Side-Chain Substitutions in a Nanobody Against a Phasin Domain-Containing Protein

The target is a phasin domain-containing protein from Alphaproteobacteria: MIDDIENMPNGDVAVQRNLRRSFSGLRDILTRLPEDRMMEAELVAEQSKAFLETASQSRVNQTMIRSASAGLRQAAERLDDVAPRVLELCRQITDQVE

The starting binder is a nanobody, numbered sequentially along its chain: QVQLQESGGGLVQPGGSLRLSCAASGSTVPRYSFGWYRQDPGKGRELVALILLIDIPKYAGSVKGRFTISRDNAKNTVYLEMSSLKPEDTAVYYCNAAQVSRSGNRRSFWGQGTQVTVSS

Backbone model:
């Protein structure tokens, strides 16, 4: 994950710092979820990786970014019943790149 | 197809340490979530530790502070560092690799297991 953030094309130090902070918060919440919600946590982790890989591409277009952002936010919404801050953090993450 | 090979199990006295390794086929470690599970005879498999994508670790309460899961993408290997081992930790330990599709389908693959015995 750290490599993906550092390799983003527009290498803005403030964007990188904000992303690290938001992902740290996301990690803290996901590690505390009950075991019967682990599939939703796995999906958020998978979509987070997919988002970072998309955002790290040279010449990424906005359609690709919006699609990856939607995937991450949709995964986060599955946890709104027990951890609504997951969606809040995912919105912060996607706003840094959109 | 993912293939997993566990190693590092053995016999150890209470209070001892072991390091389990799970070698994965191909370049699978960066693409999968990994977990360690353990099983007593006649029981189901119990989660011990997970490491999800974006480096999110989770631990069973009984092992927090004593076990550490990690991954090494360059060596395509996942580790479980076990310390302060207790007789209750005696089990067959299994490595599991998993992915969840956007449609919610989960695929997982298991190793054949490695025995850990903690005996006074």
């Amino acid at each position: 994950m750290i490599d993906d953030i550092e390799n983003m094309p527009n290498g803005d130090v403030a964007v990188q710092r904000n992303l690290r902070r938001s992902f740290s918060g996301l990690r803290d919440i996901l590690t505390r979820l009950p075991e019967d919600r682990m599939m939703e946590a796995e999906l958020v982790a998978e979509q987070s990786k997919a988002f970072l890989e998309t955002a790290s591409q040279s010449r990424v277009n906005q359609t690709m970014i919006r699609s990856a952002s939607a995937g991450l936010r949709q995964a986060a919404e599955r946890l709104d019943d027990v951890a609504p801050r997951v969606l809040e953090l995912c919105r912060q993450i996607t706003d840094q790149v959109e | 197809q993912v293939q997993l090979q566990e190693s590092g199990g053995g016999l150890v006295q209470p209070g001892g340490s072991l390091r389990l390794s799970c070698a994965a086929s191909g370049s699978t470690v960066p693409r999968y979530s990994f977990g360690w599970y353990r099983q007593d005879p006649g029981k189901g498999r119990e989660l011990v530790a997970l490491i999800l994508l974006i480096d999110i670790p989770k631990y069973a309460g009984s092992v927090k502070g004593r076990f550490t899961i990690s991954r090494d993408n360059a060596k395509n290997t996942v580790y479980l560092e076990m310390s302060s081992l207790k007789p209750e930790d005696t089990a067959v330990y299994y490595c599991n690799a998993a992915q969840v599709s956007r449609s919610g389908n989960r695929r997982s693959f298991w190793g054949q297991g490695t025995q850990v015995t903690v005996s006074s």

All structures here are computed, and all binding outcomes are predictions drawn from them, not measurements.

The binder's I56, in CDR2, packs against the target's R27, L30 and T31. Is the I56W variant a predicted gain, loss or neutral change for binding? A large loss, and the starting design remains the running best. No reliable pose emerges, so we can only infer that tryptophan is too bulky to lie against this helix.

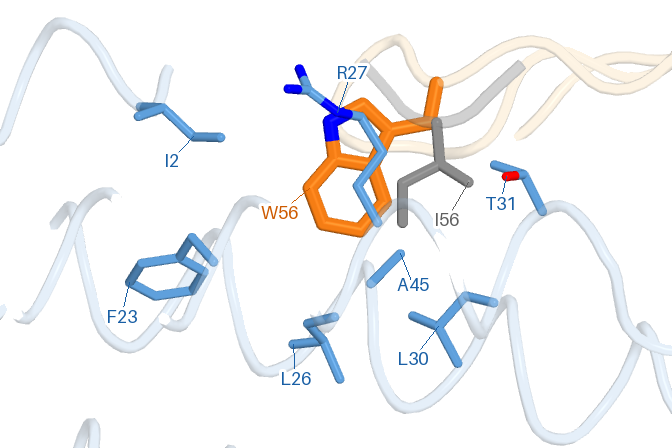
I56W near the target's R27, L30 and T31, with the old side chain gray, the new one orange and target residues blue. Here and below, any dashes link polar atoms that lie close in one sampled model; the discussion ignores those that don't recur across predictions.

Also in CDR2, I54 nestles among the target's M1, F23, A45 and S48. Should we expect the I54Y variant to bind more strongly or more weakly than the running best? Far more weakly. Its placement is uncertain, but a long ring tipped with a hydroxyl probably fits poorly in this largely nonpolar space between helices.

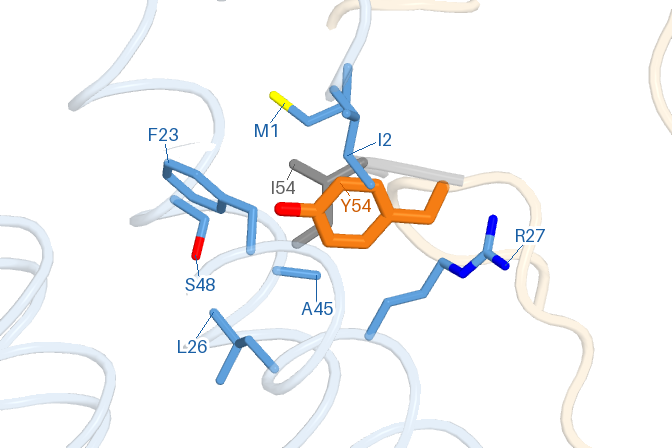
I54Y with the target's M1, F23, A45 and S48.

The next variant pairs P30S, at a CDR1 proline that grazes the target's K49, with I56V, at the isoleucine lying on R27, L30 and T31. Do they disrupt the modelled association with the target? No, they promote it, and both enter the running best. Serine still grazes K49 and valine keeps all three partners, while the binder's I54 and R106 lose their packing on the target's F23 and M39, respectively. These contacts do not explain the gain, and neither substitution can be credited alone.

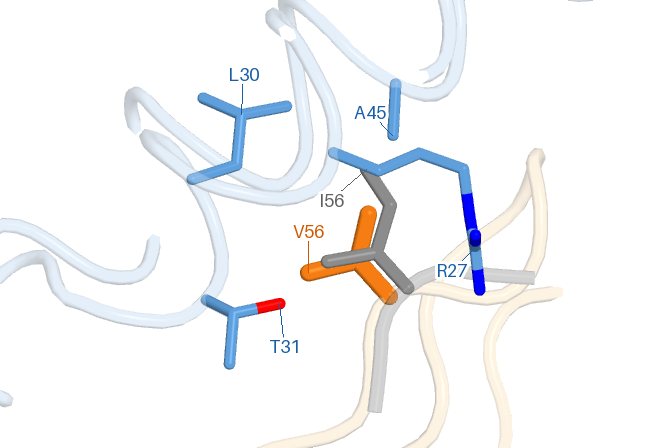
I56V with the target's R27, L30 and T31.

The binder's D55, in CDR2, only brushes the target's R27. What is the prediction for D55W: gain, loss or neutral? A large loss, with no dependable pose. Aspartate may help shape the loop or complement the nearby arginine's charge, or tryptophan may simply lack room. Light contact evidently does not make a position free to change.

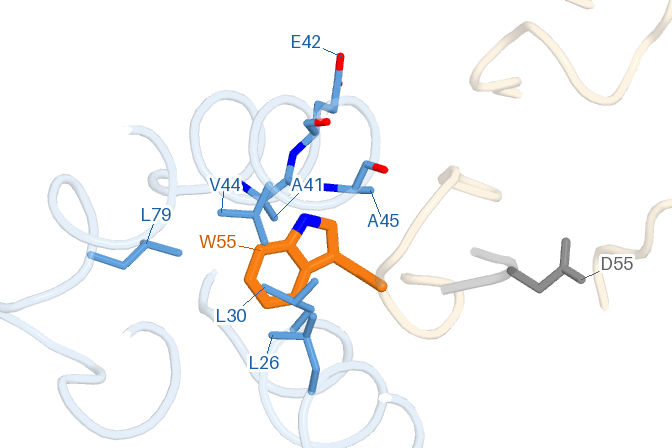
D55W, laid onto the earlier design's pose, with the target's L26, L30, A41 and V44.

Now take L52A with R102P. In CDR2, L52 rests on the target's A41 and E42, while R102 in CDR3 skims L43, Q47 and G71. Is this variant predicted to be stronger or weaker than the running best? Much weaker, and it cannot be placed with confidence. Alanine could leave a hollow and proline could constrain CDR3, but this variant cannot separate the two.

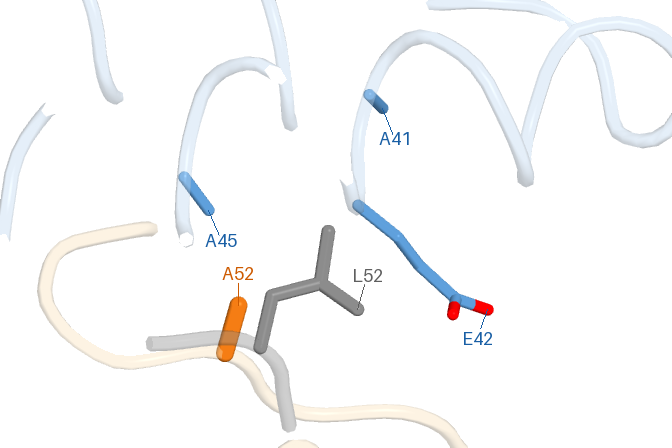
L52A, laid onto the earlier design's pose, with the target's A41, E42 and A45.

Binder position 56 now holds valine, against the target's R27, L30 and T31. Is V56Y expected to disrupt association? Yes, severely. Tyrosine keeps R27 and T31 but loses L30, and the binder's R106 regaining the target's M39 does not compensate. With both tryptophan and tyrosine faring badly, the site seems to prefer a compact, branched side chain that can settle against L30.

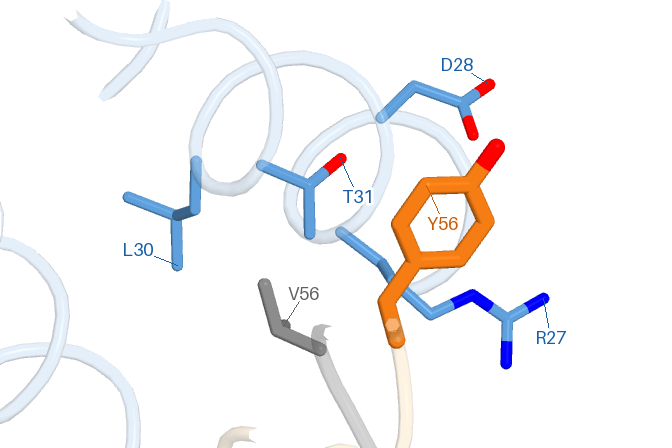
V56Y with the target's R27, D28, L30 and T31.

Consider L52W, at the CDR2 leucine covering the target's A41 and E42. Would you call it a gain, a loss or neutral for predicted binding? It is a large loss. Tryptophan keeps E42 but trades A41 for M38, and the binder's I54 exchanges the target's S48 for L30. The ring probably cannot sit where leucine does and displaces the loop.

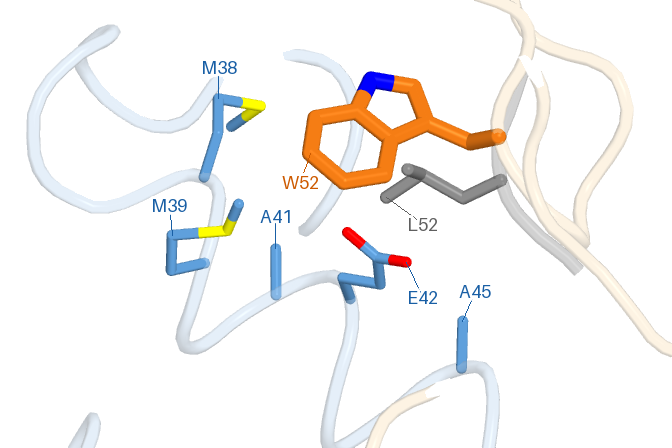
L52W with the target's M38, A41, E42 and A45.

P57, in CDR2, makes only glancing contact with the target's T31. Does the P57I variant come out stronger or weaker than the running best? Stronger, by prediction, and it is carried forward. Isoleucine touches T31 just as lightly, though the binder's R106 picks up packing on the target's M39. Removing proline's backbone constraint may let the loop settle better; the local contacts offer no explanation.

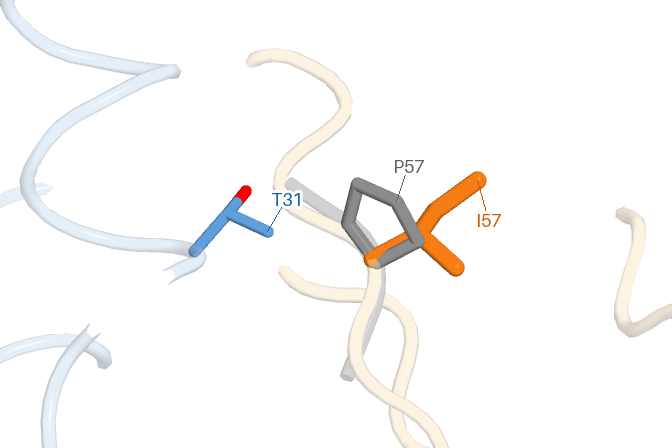
P57I with the target's T31.

In CDR3, S103 lies just within reach of the target's R78. Does S103F disrupt the computed association? No, association is essentially unaffected, and serine stays. Phenylalanine finds no lasting partner, and the binder's R102 stops packing on the target's Q47. A hydrophobic ring presumably adds little unless it has a surface to cover.

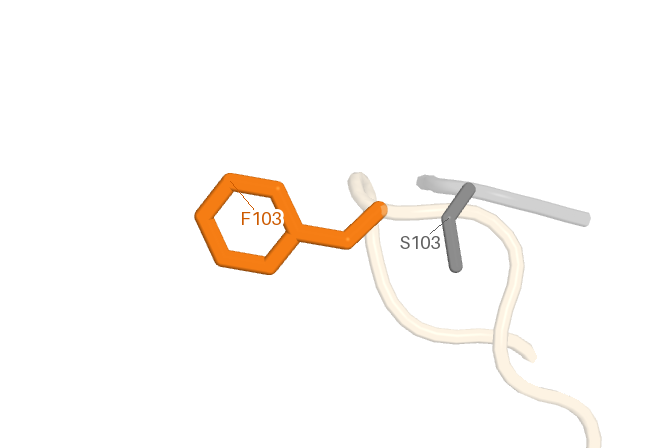
S103F, with the old binder laid onto the new pose and no target residue close enough to draw.

The binder's F34, in CDR1, has no steady contact with the target. Is F34M a gain, a loss or neutral in the prediction? Neutral, so it is not kept. Methionine makes no steady contact either, and one hydrophobic residue can apparently stand in for another here.

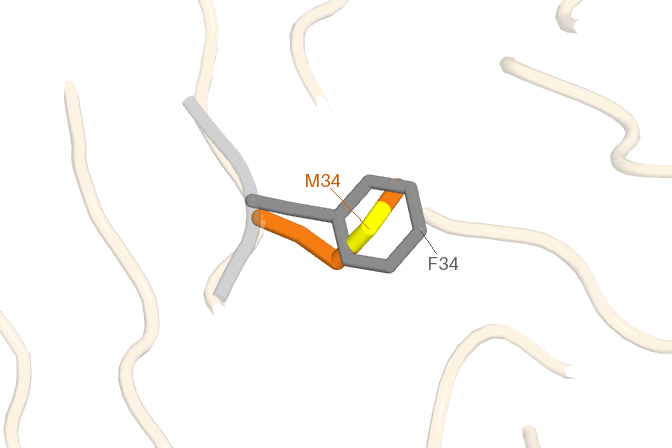
F34M, with no target residue near enough to be shown.

S33D alters a CDR1 serine at the fringe of the target's E42 and E46, and its companion L52V alters the leucine on A41 and E42. Is the pair expected to bind more strongly or more weakly than the running best? Far more weakly, with no trustworthy pose. Aspartate brings negative charge toward two glutamates, and valine has less reach than leucine. Either or both could be responsible.

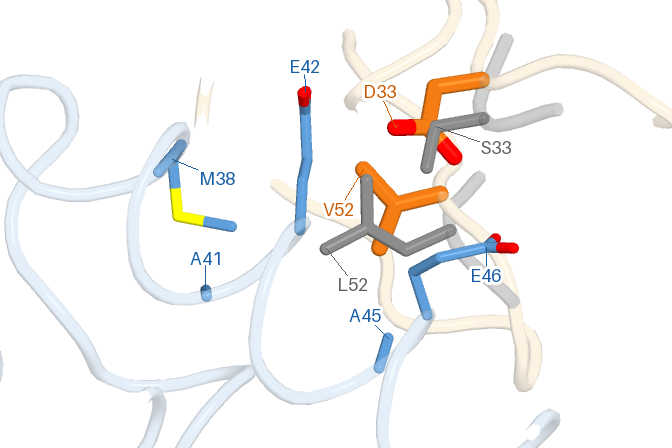
L52V and S33D with the target's A41, E42, A45 and E46.

G104, in CDR3, has only slight contact with the target's M39 and R78. Does G104L disrupt association in the modelled complex? No, association is promoted, and this becomes the running best. Leucine packs on M39, E40 and R78, probably covering methionine and the carbon stems of the two charged residues, which glycine has no side chain to do. Elsewhere, the binder's I54 gains the target's L26, while V100 and R102 give up packing on the target's L43 and Q47, respectively.

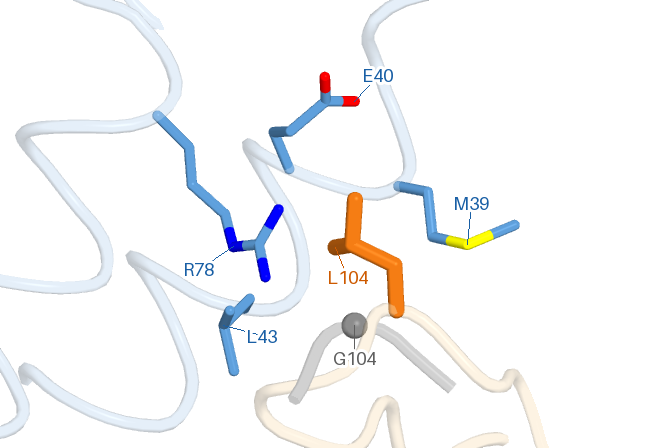
G104L with the target's M39, E40, L43 and R78.

The binder's R102 now hydrogen-bonds to the target's Q47 and, through its backbone, to R78. Is R102P on its own a predicted gain, loss or neutral change? Neutral, and arginine is retained. Proline loses the Q47 bond but keeps the one to R78, so the arginine side chain seems dispensable. This points to L52A as the likelier cause of the earlier pair's loss, although the surrounding design has since changed.

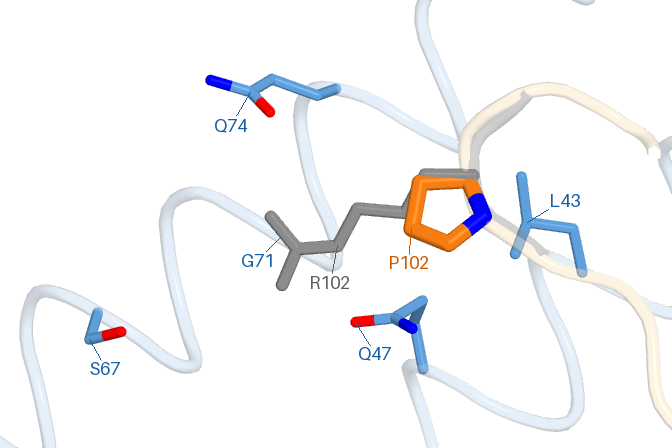
R102P with the target's L43, Q47, G71 and Q74.

K58, in CDR2, hydrogen-bonds to the backbone of the target's T31 and L33 and leans on M38. Is the K58Y variant predicted to be stronger or weaker than the running best? Neither; it is about on par, and lysine stays. Tyrosine keeps M38 and replaces the backbone bonds with a hydrogen bond and packing to E35, which the binder's framework residue L47 now touches too. One set of contacts seems to offset the other.

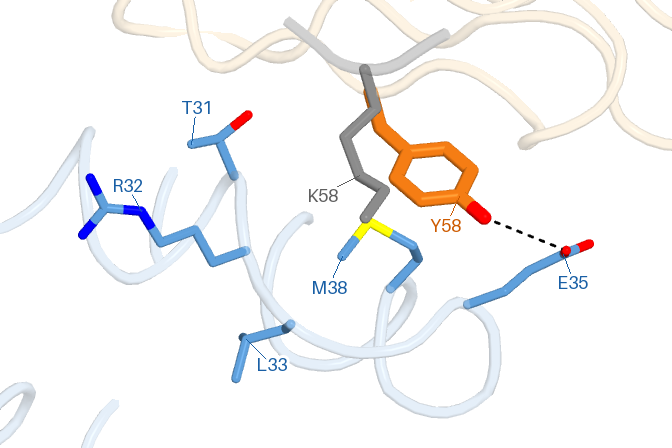
K58Y with the target's T31, L33, E35 and M38.

Return to the binder's S103, at the edge of the target's R78. Should S103N disrupt association? No, the predicted association is about the same, and the running best stands. Asparagine only brushes R78, as serine does. Three different side chains perform alike here, suggesting that this position contributes little.

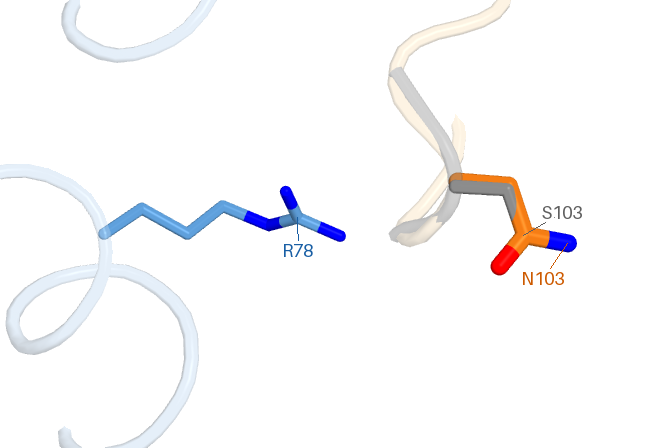
S103N with the target's R78.

S30, in CDR1, grazes the target's K49. Does S30G count as a gain, a loss or neutral for computed binding? Neutral, so serine remains. Glycine grazes K49 too, and the binder's Q99 slips off the target's E46. The serine side chain appears unimportant, though we still cannot say whether removing the original proline helped.

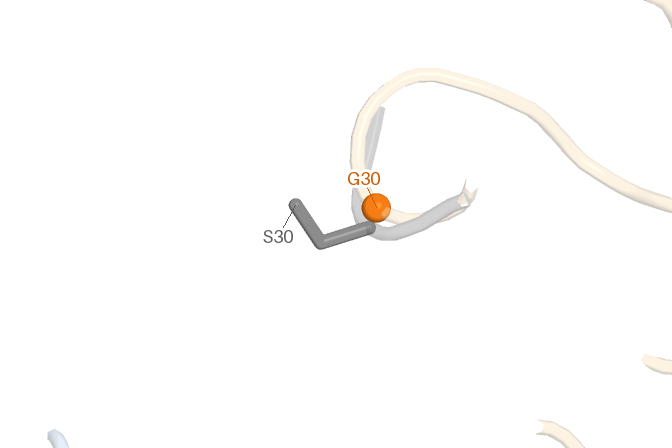
S30G, with no target residue close enough to appear.

In CDR3, Q99 packs against the target's E46. Would the Q99R variant be a stronger or weaker binder than the running best? Neither, according to the prediction, and it is set aside. Arginine keeps the packing and adds a salt bridge to E46, while the binder's I54 trades the target's L26 for K49. The bridge may only repay the cost of stripping water from two charges.

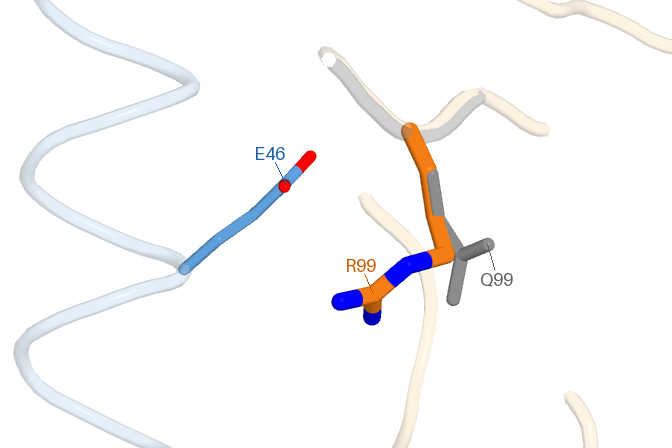
Q99R with the target's E46.

L53, in CDR2, lies across the target's A45, E46 and K49. Is L53Q predicted to disrupt association? No, association is about unchanged, and leucine stays. Glutamine keeps all three partners. The binder's I54 gains the target's K49, while V56 and Q99 lose the target's T31 and E46, respectively. Flanked by charged residues, this site probably accepts a polar side chain of similar size as readily as a nonpolar one.

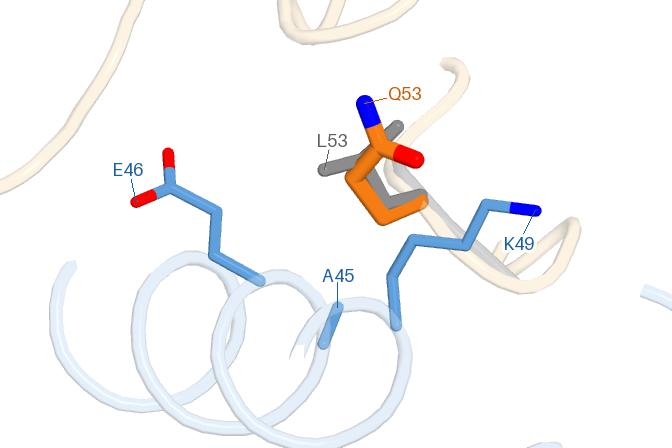
L53Q with the target's A45, E46 and K49.

The best design overall carries P30S, I56V, P57I and G104L. It has a confidently modelled interface and is predicted to bind far better than the starting nanobody.

Its sequence is: QVQLQESGGGLVQPGGSLRLSCAASGSTVSRYSFGWYRQDPGKGRELVALILLIDVIKYAGSVKGRFTISRDNAKNTVYLEMSSLKPEDTAVYYCNAAQVSRSLNRRSFWGQGTQVTVSS

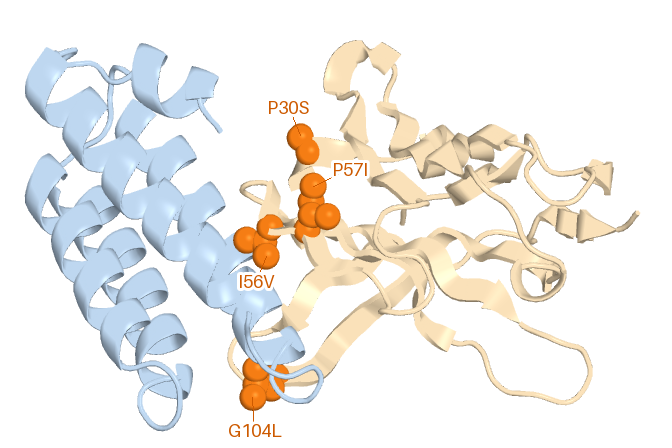
The whole final complex, with the target pale blue, the binder pale orange and side chains that differ from the start as orange spheres.

So what does this target want? The predictions favor medium-sized aliphatic side chains in CDR2: leucine at 52 over the target's A41, E42 and A45; isoleucine at 54 among M1, F23, L26, R27, A45 and S48; and valine or isoleucine at 56 against R27, L30 and T31. Isoleucine is preferred to proline at 57, while 53 accepts leucine or glutamine and 58 accepts lysine or tyrosine.

In CDR3, they favor leucine at 104, reaching the target's M39, E40 and R78. The binder's V100 packs on M39 and E42 and bonds through its backbone to E46, and the binder's R106 forms a salt bridge with E42, though neither position was varied. The substitutions tried at 99, 102 and 103 bring no predicted benefit on their own.

The predictions argue against aromatic rings at binder positions 52, 54, 55 and 56. Less certainly, because these changes came in pairs, they also argue against shrinking L52 or placing an acid at 33, beside the target's glutamates. Above all, they favor compact hydrophobic side chains that fit the available space along the target's helices.